Edits to a nanobody against a DUF2187 domain-containing protein

The starting design is a nanobody that sits across the strands and adjoining loops of its target, a DUF2187 domain-containing protein from Tetragenococcus halophilus, mainly through CDR2 and CDR3. All structures and effects described here come from comparing computed models, not from measurement.

Target sequence: MIQEKIHVGGLNFDKPKPTVSKKKGIKLGDICRAKSEMFSGWLRCEVVKLYQNAAMVKIIACRNPQDDVVQHELDDVAIVRIRDLTVLKEVS

Starting nanobody: QVQLQESGGGLVQPGGSLRLSCAASGDFASVIGVGWYRQAPGHQRELVAVKFPGGMTEYTESVKGRFTISRDNARKMVYLQMNSLKPEDTAVYYCNADRVIRDGDGFGFYEYWGQGTQVTVSS

Predicted complex (target, then binder):
Amino acid sequence: MIQEKIHVGGLNFDKPKPTVSKKKGIKLGDICRAKSEMFSGWLRCEVVKLYQNAAMVKIIACRNPQDDVVQHELDDVAIVRIRDLTVLKEVS
Amino acid sequence: QVQLQESGGGLVQPGGSLRLSCAASGDFASVIGVGWYRQAPGHQRELVAVKFPGGMTEYTESVKGRFTISRDNARKMVYLQMNSLKPEDTAVYYCNADRVIRDGDGFGFYEYWGQGTQVTVSS
């Protein structure tokens, strides 16, 4: 049968086994500032998946407006190093 | 949608080599990350290798220098070349594809998995 949907952050076969949901103080869903060699300025982003030393992030905004074209070309997603992420602290 | 099917597993002696293949069907061009994971009996599934656009790769420490992940977009294939195999590499190996879609107002993250191929390294 064709597999139609797989939920974010989960494996389709088993209900969640402990996946990497937190690494080096970064957890899935965190809003972060990121640096990446593909961009001239920092990114505001959301962590989608954690790998060994990298994370897939959803790009929310680019500090340098010239990077907006790169963000568009990448469909709002980037691969960044976890060590280049800083969790943004917000006033509640 | 993306569907994945692994092949190339088998029984091999320590020090031997195997090449795992993962055939993709569907919209493979939209896949951002491709990877291989493995699971030995009684253990959690672990990352073995991942490859991203721009050539960036990651490997778990125990396989660095022995395993190589590659991706062929024209043939819709992901490979894992495994050299200098050890008994500790015995596991079911799973192909993984991570896809992101912007869908109107939404951002969709999708994981696709194959059914696995057994690798057994034994004398």

Numbering is sequential along each chain, not by an antibody scheme. CDR2 meets the target's Tyr51–Ala54 stretch and Ile79, while CDR3 covers target Val48, Met56 and Val77 and forms salt bridges with target Lys49 and Asp76. CDR1 adds hydrophobic contact through Ile32, and framework Leu47 rests on target Tyr51 and Gln52. Every edit is to the binder, and each variant is built on and compared with the incumbent, the best design so far.

The first variant carries Glu58→Asp in CDR2, where the glutamate hydrogen-bonds to the backbone of target Gln52, Asn53 and Ala54. With this edit, the binder's hold is predicted to tighten, and the variant becomes the incumbent. Aspartate keeps those bonds and adds one to Asn53. Elsewhere, binder Tyr37 bonds to target Lys49 and binder Phe107 reaches target Val77. The shorter side chain probably seats its carboxylate better against this loop.

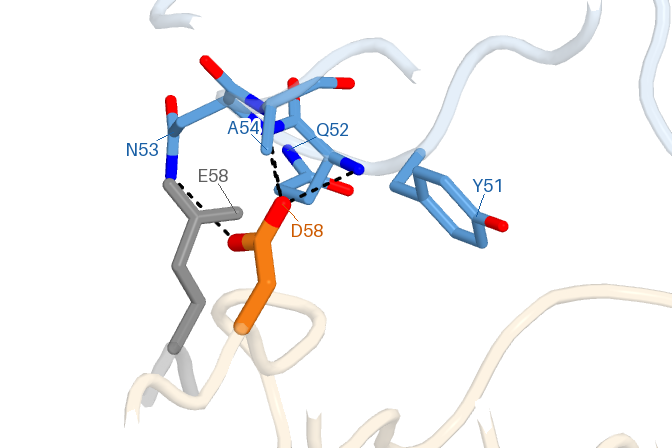
Glu58→Asp beside target Tyr51 to Ala54, with the old side chain gray, the new one orange and target residues blue. Dashes in these pictures mark polar contacts in a single prediction; only those that persist from model to model count as bonds in the text.

The next variant combines Val50→Ile, Phe52→Trp, Phe107→Ile and Gly108→Leu. Val50 touches target Tyr51; Phe52 touches Tyr51, Ala54 and Ile79; Phe107 covers Val48, Lys58, Asp76 and Val77; and Gly108 has no lasting partner. The predicted interaction is weaker than the incumbent's. The binder shifts, and although Ile50 and Trp52 keep the same partners, Ile107 loses target Val48 and Asp76 and Leu108 finds nothing. Reduced coverage at 107 may contribute.

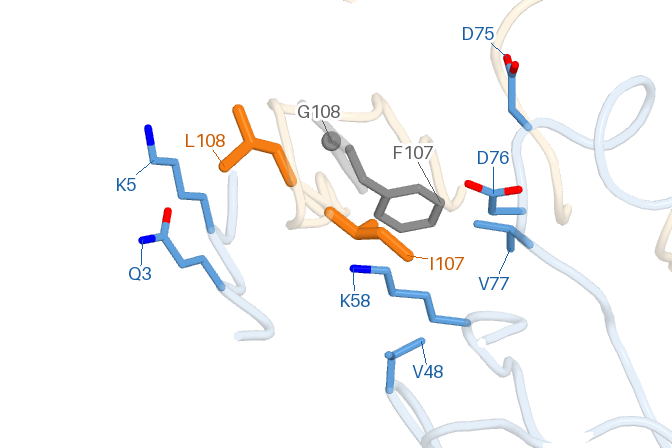
Phe107→Ile and Gly108→Leu near target Val48, Lys58, Asp76 and Val77.

Phe109→Val replaces a CDR3 ring that lies against target Val48, Lys49 and Met56. The modelled interface is about as good as that of the incumbent, which stays. The pose moves, and valine keeps Val48 and Met56, while target Lys49 loses this contact and its hydrogen bonds from binder Tyr37 and Asn96. A small hydrophobic group apparently suffices here.

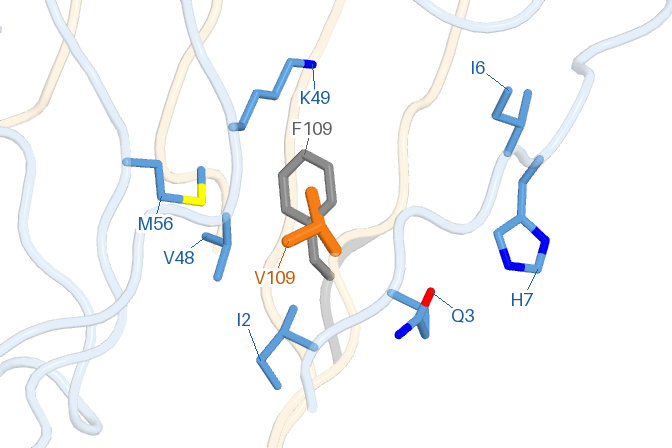
Phe109→Val near target Val48, Lys49 and Met56.

Phe109→Val is next joined by Gly108→Ala and Arg102→Lys, the arginine forming a salt bridge with target Asp76. With these edits, the binder's hold is expected to stay about the same, and the incumbent is retained. Lys102 pairs with both target Asp75 and Asp76, but Ala108 and Val109 only graze the target, and the same two bonds to Lys49 disappear. Gains and losses may cancel.

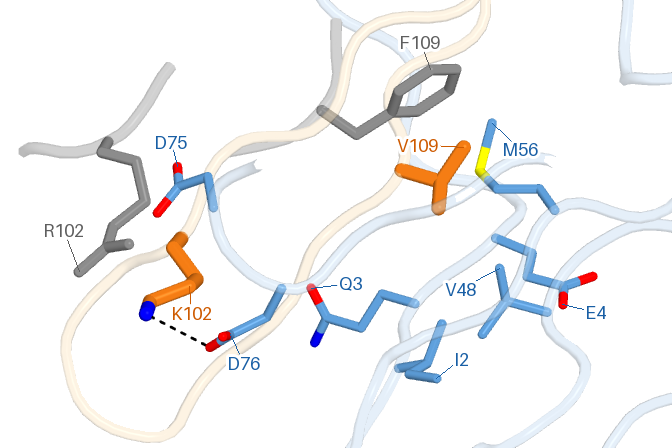
Phe109→Val and Arg102→Lys near target Val48, Met56, Asp75 and Asp76.

Asp58→Gly, Gly108→Phe and Phe109→Met alter the carboxylate bound to the target's Gln52–Ala54 backbone, the uninvolved glycine and the ring beside target Val48. The computed interaction is far weaker than the incumbent's, and the binder cannot be placed with confidence. Losing the Asp58 hydrogen bonds plausibly contributes, though the other edits may matter too.

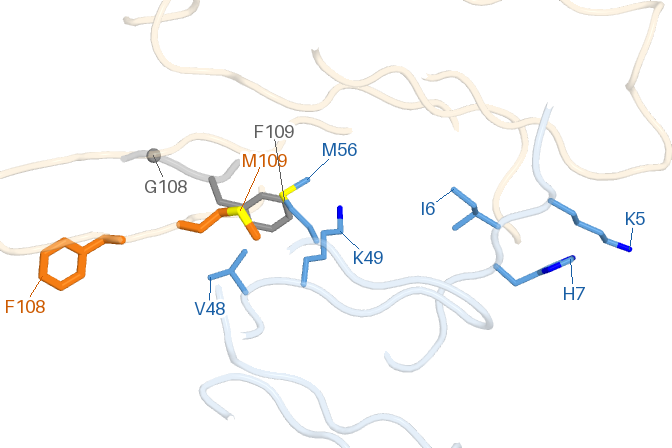
Phe109→Met and Gly108→Phe near target Val48, Lys49 and Met56.

Another variant carries Val50→Leu, Tyr59→Thr, Phe107→His and Phe109→Ser. Val50 meets target Tyr51, Tyr59 brushes Gln52, and the phenylalanines share Val48. Its predicted interface is worse than the incumbent's. In a shifted pose, His107 hydrogen-bonds to target Lys58 and Ser109 to Lys49, but neither covers Val48, and binder Ile32 leaves target Met56 and Val77. The new polar bonds seem not to repay the lost hydrophobic contact.

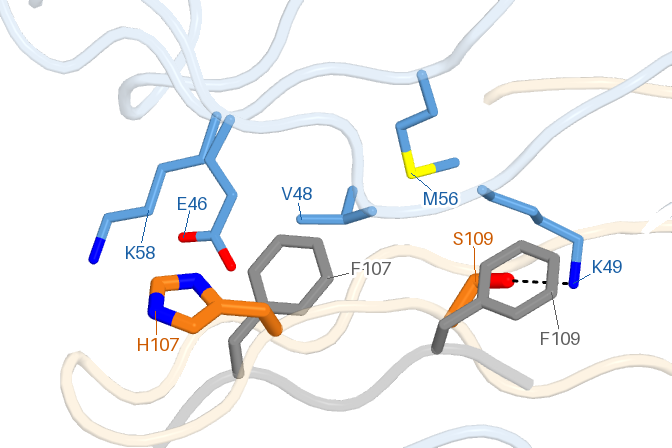
Phe107→His and Phe109→Ser near target Val48, Lys49 and Lys58, with the old binder laid onto the new pose.

Phe52→Tyr, Arg102→Trp, Phe109→Tyr and Glu111→Thr change the rings on target Tyr51 and Val48 and the residues paired with target Asp76 and Lys49. With them, the hold is predicted to loosen greatly, and no reliable pose emerges. Removing two salt bridges while adding hydroxyls at hydrophobic contacts could explain this, but the effects cannot be separated.

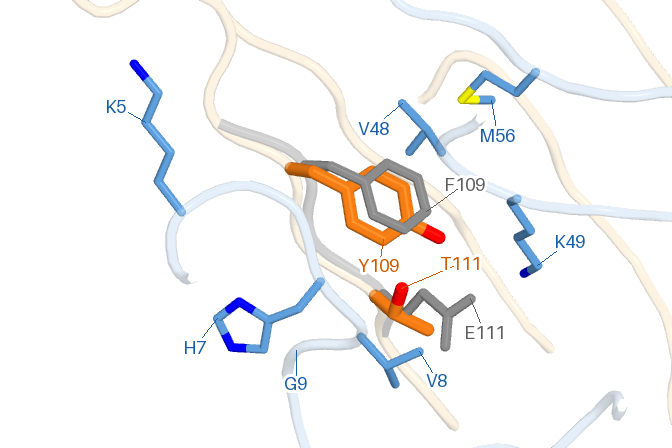
Phe109→Tyr and Glu111→Thr near target Val48, Lys49 and Met56, with the variant laid onto the earlier design's pose.

Asp98→Trp edits a CDR3 residue that forms a salt bridge with target Lys49 and a hydrogen bond with Tyr51. The modelled interaction is much weaker than the incumbent's, with no dependable placement. Since the edit stands alone, the loss belongs to this position. Tryptophan cannot pair with the lysine's charge and probably crowds a site suited to a small carboxylate.

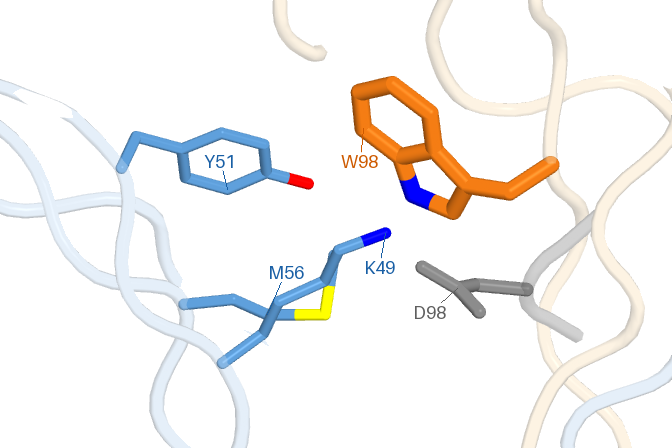
Asp98→Trp beside target Lys49, Tyr51 and Met56.

Val50→Glu, Asp58→His and Phe109→Glu replace the residues facing target Tyr51, the Gln52–Ala54 backbone and Val48, respectively. The computed interface is far worse than the incumbent's, and the pose is unresolved. Charged groups at two hydrophobic contacts would be costly to bury, and histidine is unlikely to reproduce the aspartate's bonds.

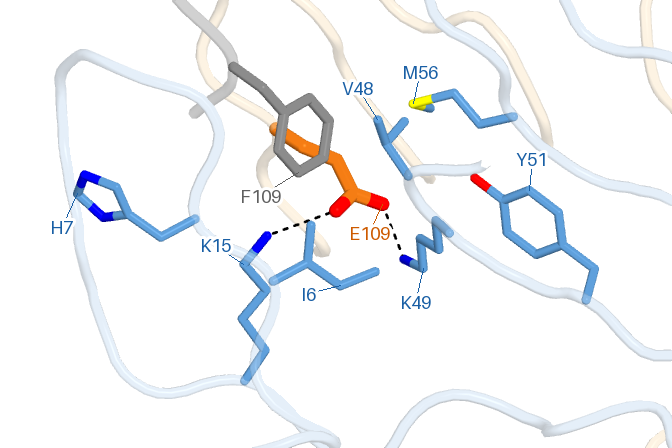
Phe109→Glu near target Val48, Lys49 and Met56.

Phe107→Tyr adds a hydroxyl to the ring that spans target Val48, Lys58, Asp76 and Val77. With this edit, the binder's hold is expected to loosen. Tyrosine gains a hydrogen bond to Asp76 and stays against Lys58, but leaves both valines. The hydroxyl may draw the ring away from more useful hydrophobic contact.

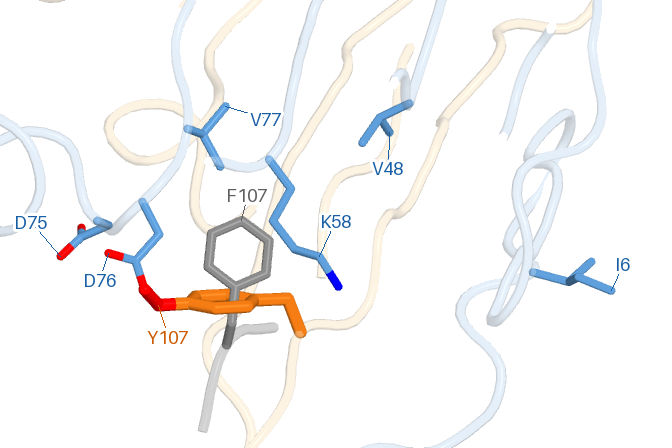
Phe107→Tyr among target Val48, Lys58, Asp76 and Val77.

The following variant carries Phe52→Trp, Met56→Val, Asp98→Leu and Glu111→Tyr. Binder Phe52 and Met56 both touch target Ile79, and both acids pair with target Lys49. The predicted interaction is far weaker than the incumbent's, and no pose can be trusted. Stripping Lys49 of both acidic partners is a likely cause, although the CDR2 edits may add to it.

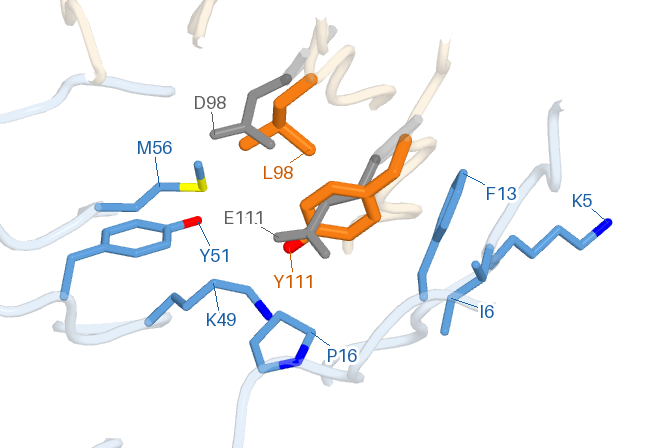
Glu111→Tyr and Asp98→Leu near target Lys49, Tyr51 and Met56.

Gly33→Ala, Arg102→His, Phe107→Trp and Phe109→Val change a CDR1 glycine with no stable contact, the partner of target Asp76 and the two rings on target Val48. The modelled interface is better than the incumbent's, and all four edits are carried forward. Trp107 covers target Val48, Lys58 and Val77 and hydrogen-bonds to the Asp75 backbone. Val109 touches target Met56 and pairs backbone to backbone with Ile6. Ala33 and His102 make only glancing contacts, and binder Tyr37 and Asn96 release target Lys49. An indole can donate a hydrogen bond while offering a broad nonpolar face, which may help, but its effect is not isolated.

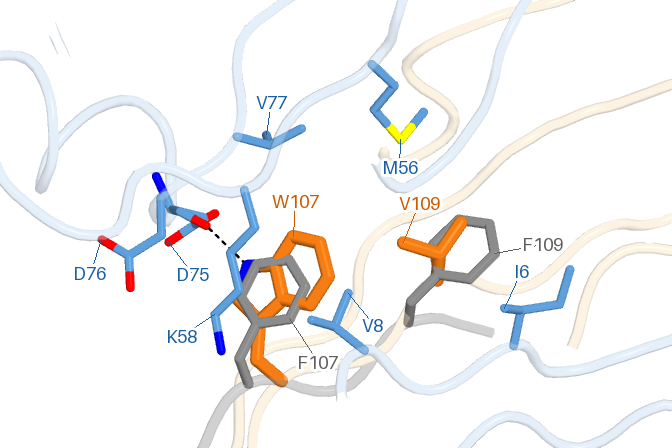
Phe107→Trp and Phe109→Val near target Ile6, Met56, Lys58, Asp75 and Val77.

Phe52→Tyr, Tyr59→Arg, Asp98→Glu and Tyr110→Gly are made together. Phe52 lies on target Tyr51, Ala54 and Ile79; Tyr59 brushes Gln52 and Asn53; Asp98 links Lys49 and Tyr51; and Tyr110 hydrogen-bonds to Lys5. With these edits, the hold is predicted to loosen sharply, leaving no credible pose. Glutamate preserves the charge at 98, so length may matter there, though any of the other edits could be responsible.

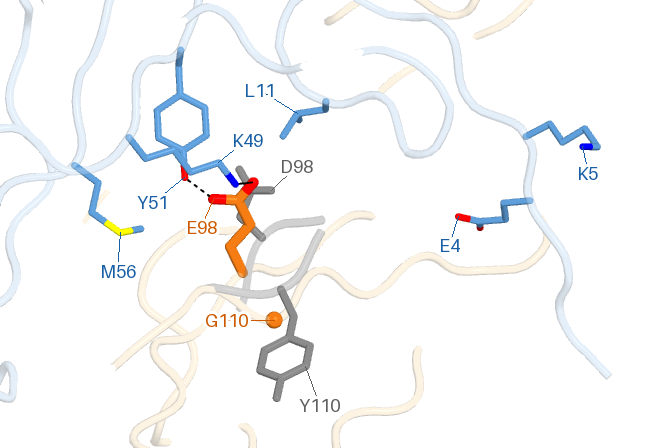
Asp98→Glu and Tyr110→Gly near target Lys5, Lys49 and Tyr51.

Val100→Trp, Gly106→Ile and Tyr110→Val all fall in CDR3, where Val100 touches target Val77, Gly106 has no regular partner and Tyr110 bonds to target Lys5. The computed interaction is stronger than the incumbent's, and this variant takes its place. Trp100 spreads over target Val48, Met56, Lys58, Asp75 and Val77 and bonds to the Asp75 backbone. Binder Trp107 gives up that bond and Val77, lying instead against target Ile2, Glu46, Val48 and Lys58. Binder His102 now bonds to target Asp75, Val110 meets target Ile6, and Ile106 remains free. Fuller coverage of the hydrophobic patch is a reasonable explanation, though the three edits are not tested apart.

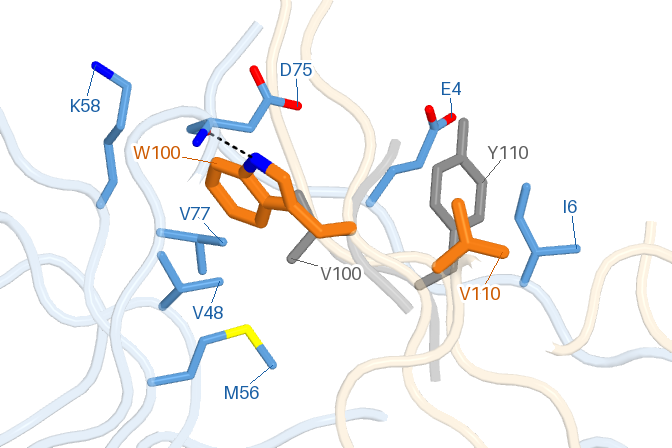
Val100→Trp and Tyr110→Val near target Ile6, Val48, Met56, Asp75 and Val77.

Asp98→Met, Trp107→Ala, Gly108→Ser and Tyr112→Leu alter the acid at target Lys49 and Tyr51, the indole over Val48 and Lys58, a free glycine and a ring touching target Val8. The predicted interface is far worse than the incumbent's, and the binder's position is uncertain. Loss of the salt bridge and of the large aromatic surface could each contribute.

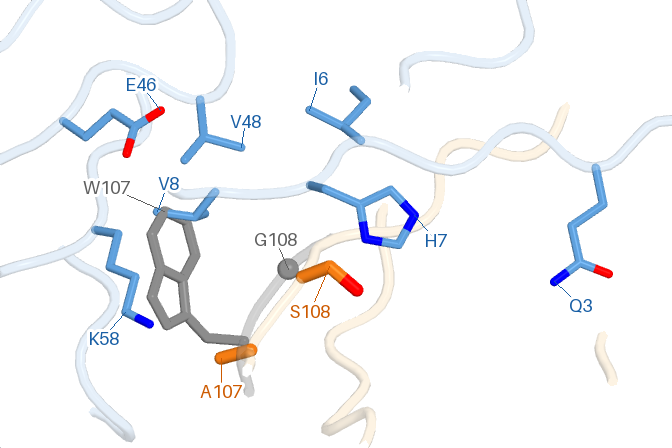
Trp107→Ala and Gly108→Ser near target Glu46, Val48 and Lys58.

Asp58→Met removes the carboxylate that bonds to the target's Gln52–Ala54 backbone and to Asn53. With this edit, the hold is expected to loosen. Methionine lies against target Tyr51 through Ala54 without hydrogen-bonding, and the binder shifts, with its Thr60 bonding to target Gln52 and its Trp107 to Gly9. These additions apparently cannot replace a carboxylate matched to the loop's backbone.

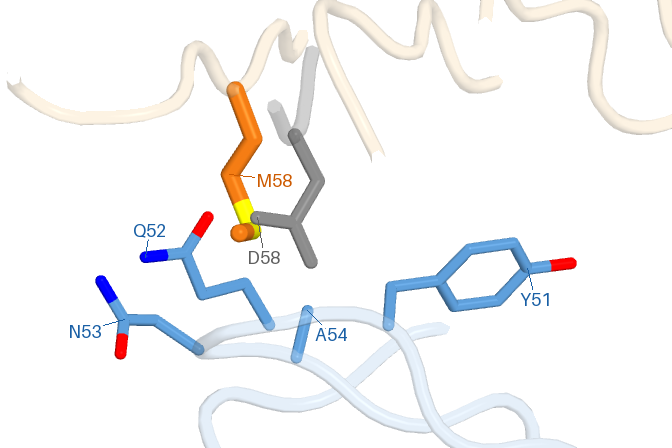
Asp58→Met beside target Tyr51, Gln52, Asn53 and Ala54.

Phe52→Trp, Trp100→Lys, His102→Asn and Trp107→His change the ring on target Tyr51, both indoles over Val48 and Lys58, and the histidine bonded to Asp75. The modelled interaction is much weaker than the incumbent's, with no convincing pose. The edits probably uncover the hydrophobic patch, and a lysine at 100 may also be repelled by target Lys58.

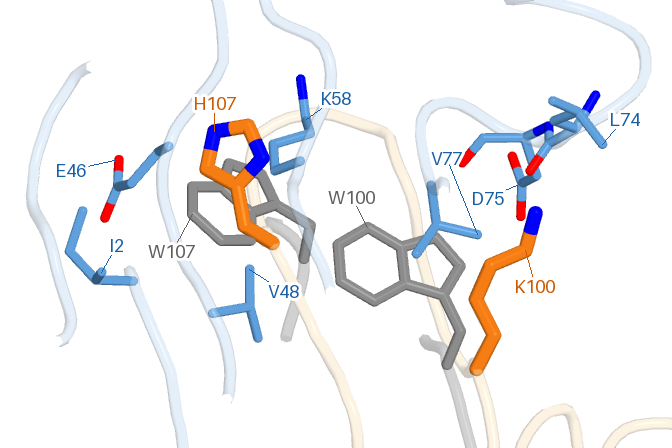
Trp107→His and Trp100→Lys near target Val48, Lys58, Asp75 and Val77, with the variant laid onto the earlier design's pose.

Another variant combines Asp58→Gly, Tyr59→Ser, Val109→Ile and Glu111→Ile. Asp58 binds the target's Gln52–Ala54 loop, which Tyr59 skims; Val109 touches Val48 and Met56; and Glu111 pairs with Lys49. The computed interface is worse than the incumbent's. The pose shifts, Gly58 makes no lasting contact, and both isoleucines rest against target Lys49. Nonpolar contact seems not to compensate for the missing hydrogen bonds and salt bridge.

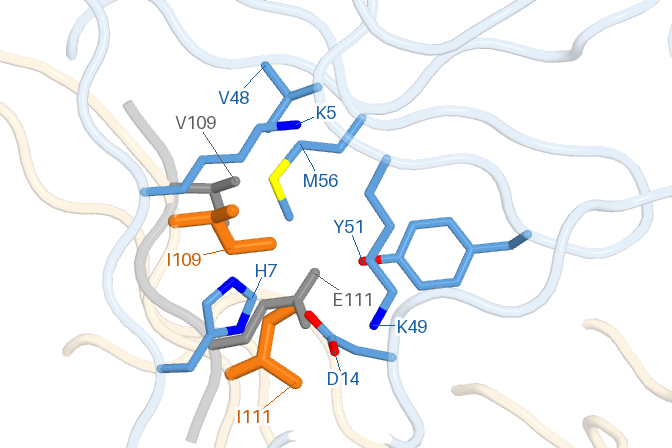
Val109→Ile and Glu111→Ile near target Val48, Lys49 and Met56.

Asp58→Tyr, His102→Tyr, Trp107→Tyr and Glu111→Lys replace residues engaging the target's Gln52–Ala54 backbone, Asp75, Val48 and Lys49, respectively. With these edits, the hold is predicted to loosen greatly, and no pose is established. Losing the carboxylate at 58 and putting a positive charge near target Lys49 are both plausible causes.

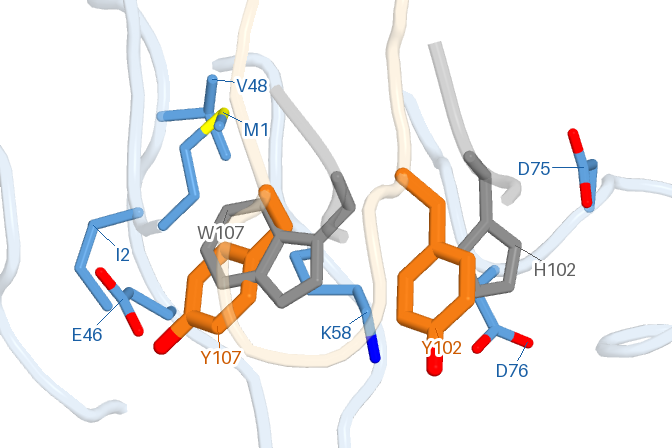
Trp107→Tyr and His102→Tyr near target Val48, Lys58, Asp75 and Asp76, with the variant laid onto the earlier design's pose.

The best design overall carries Gly33→Ala, Glu58→Asp, Val100→Trp, Arg102→His, Gly106→Ile, Phe107→Trp, Phe109→Val and Tyr110→Val. It is predicted to bind far better than the starting design, and its interface is modelled with confidence.

Final nanobody: QVQLQESGGGLVQPGGSLRLSCAASGDFASVIAVGWYRQAPGHQRELVAVKFPGGMTDYTESVKGRFTISRDNARKMVYLQMNSLKPEDTAVYYCNADRWIHDGDIWGVVEYWGQGTQVTVSS

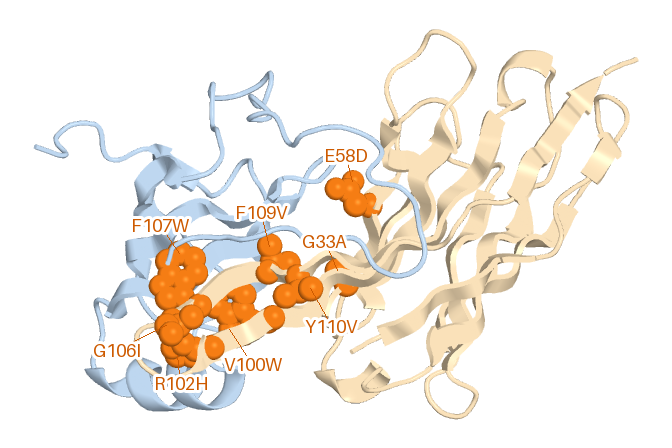
The final complex, with the target pale blue, the binder pale orange and side chains that differ from the start as orange spheres.

The predictions favor a binder with two short acidic anchors. Asp58 engages the target's Gln52–Ala54 backbone, and Asp98 links target Lys49 and Tyr51. Single edits support both, and every variant replacing either aspartate fares worse. Binder Glu111 gives Lys49 a second salt bridge, and binder Val50 and Phe52 supply nonpolar contact with target Tyr51. Replacing any of these three also accompanies poorer predictions, though always alongside other edits.

Over target Val48, Met56, Val77 and the adjacent Lys58, the predictions favor broad aromatic coverage, supplied by binder Trp100 and Trp107, with valine sufficient at 109. Histidine at 102 hydrogen-bonds to target Asp75, so a salt bridge appears optional there, while binder Val110 and Tyr112 extend hydrophobic contact to target Ile6 and Val8. The models argue against removing acids near target Lys49, placing bulky groups at the two aspartates, and trading hydrophobic coverage at 107 for an extra hydrogen bond.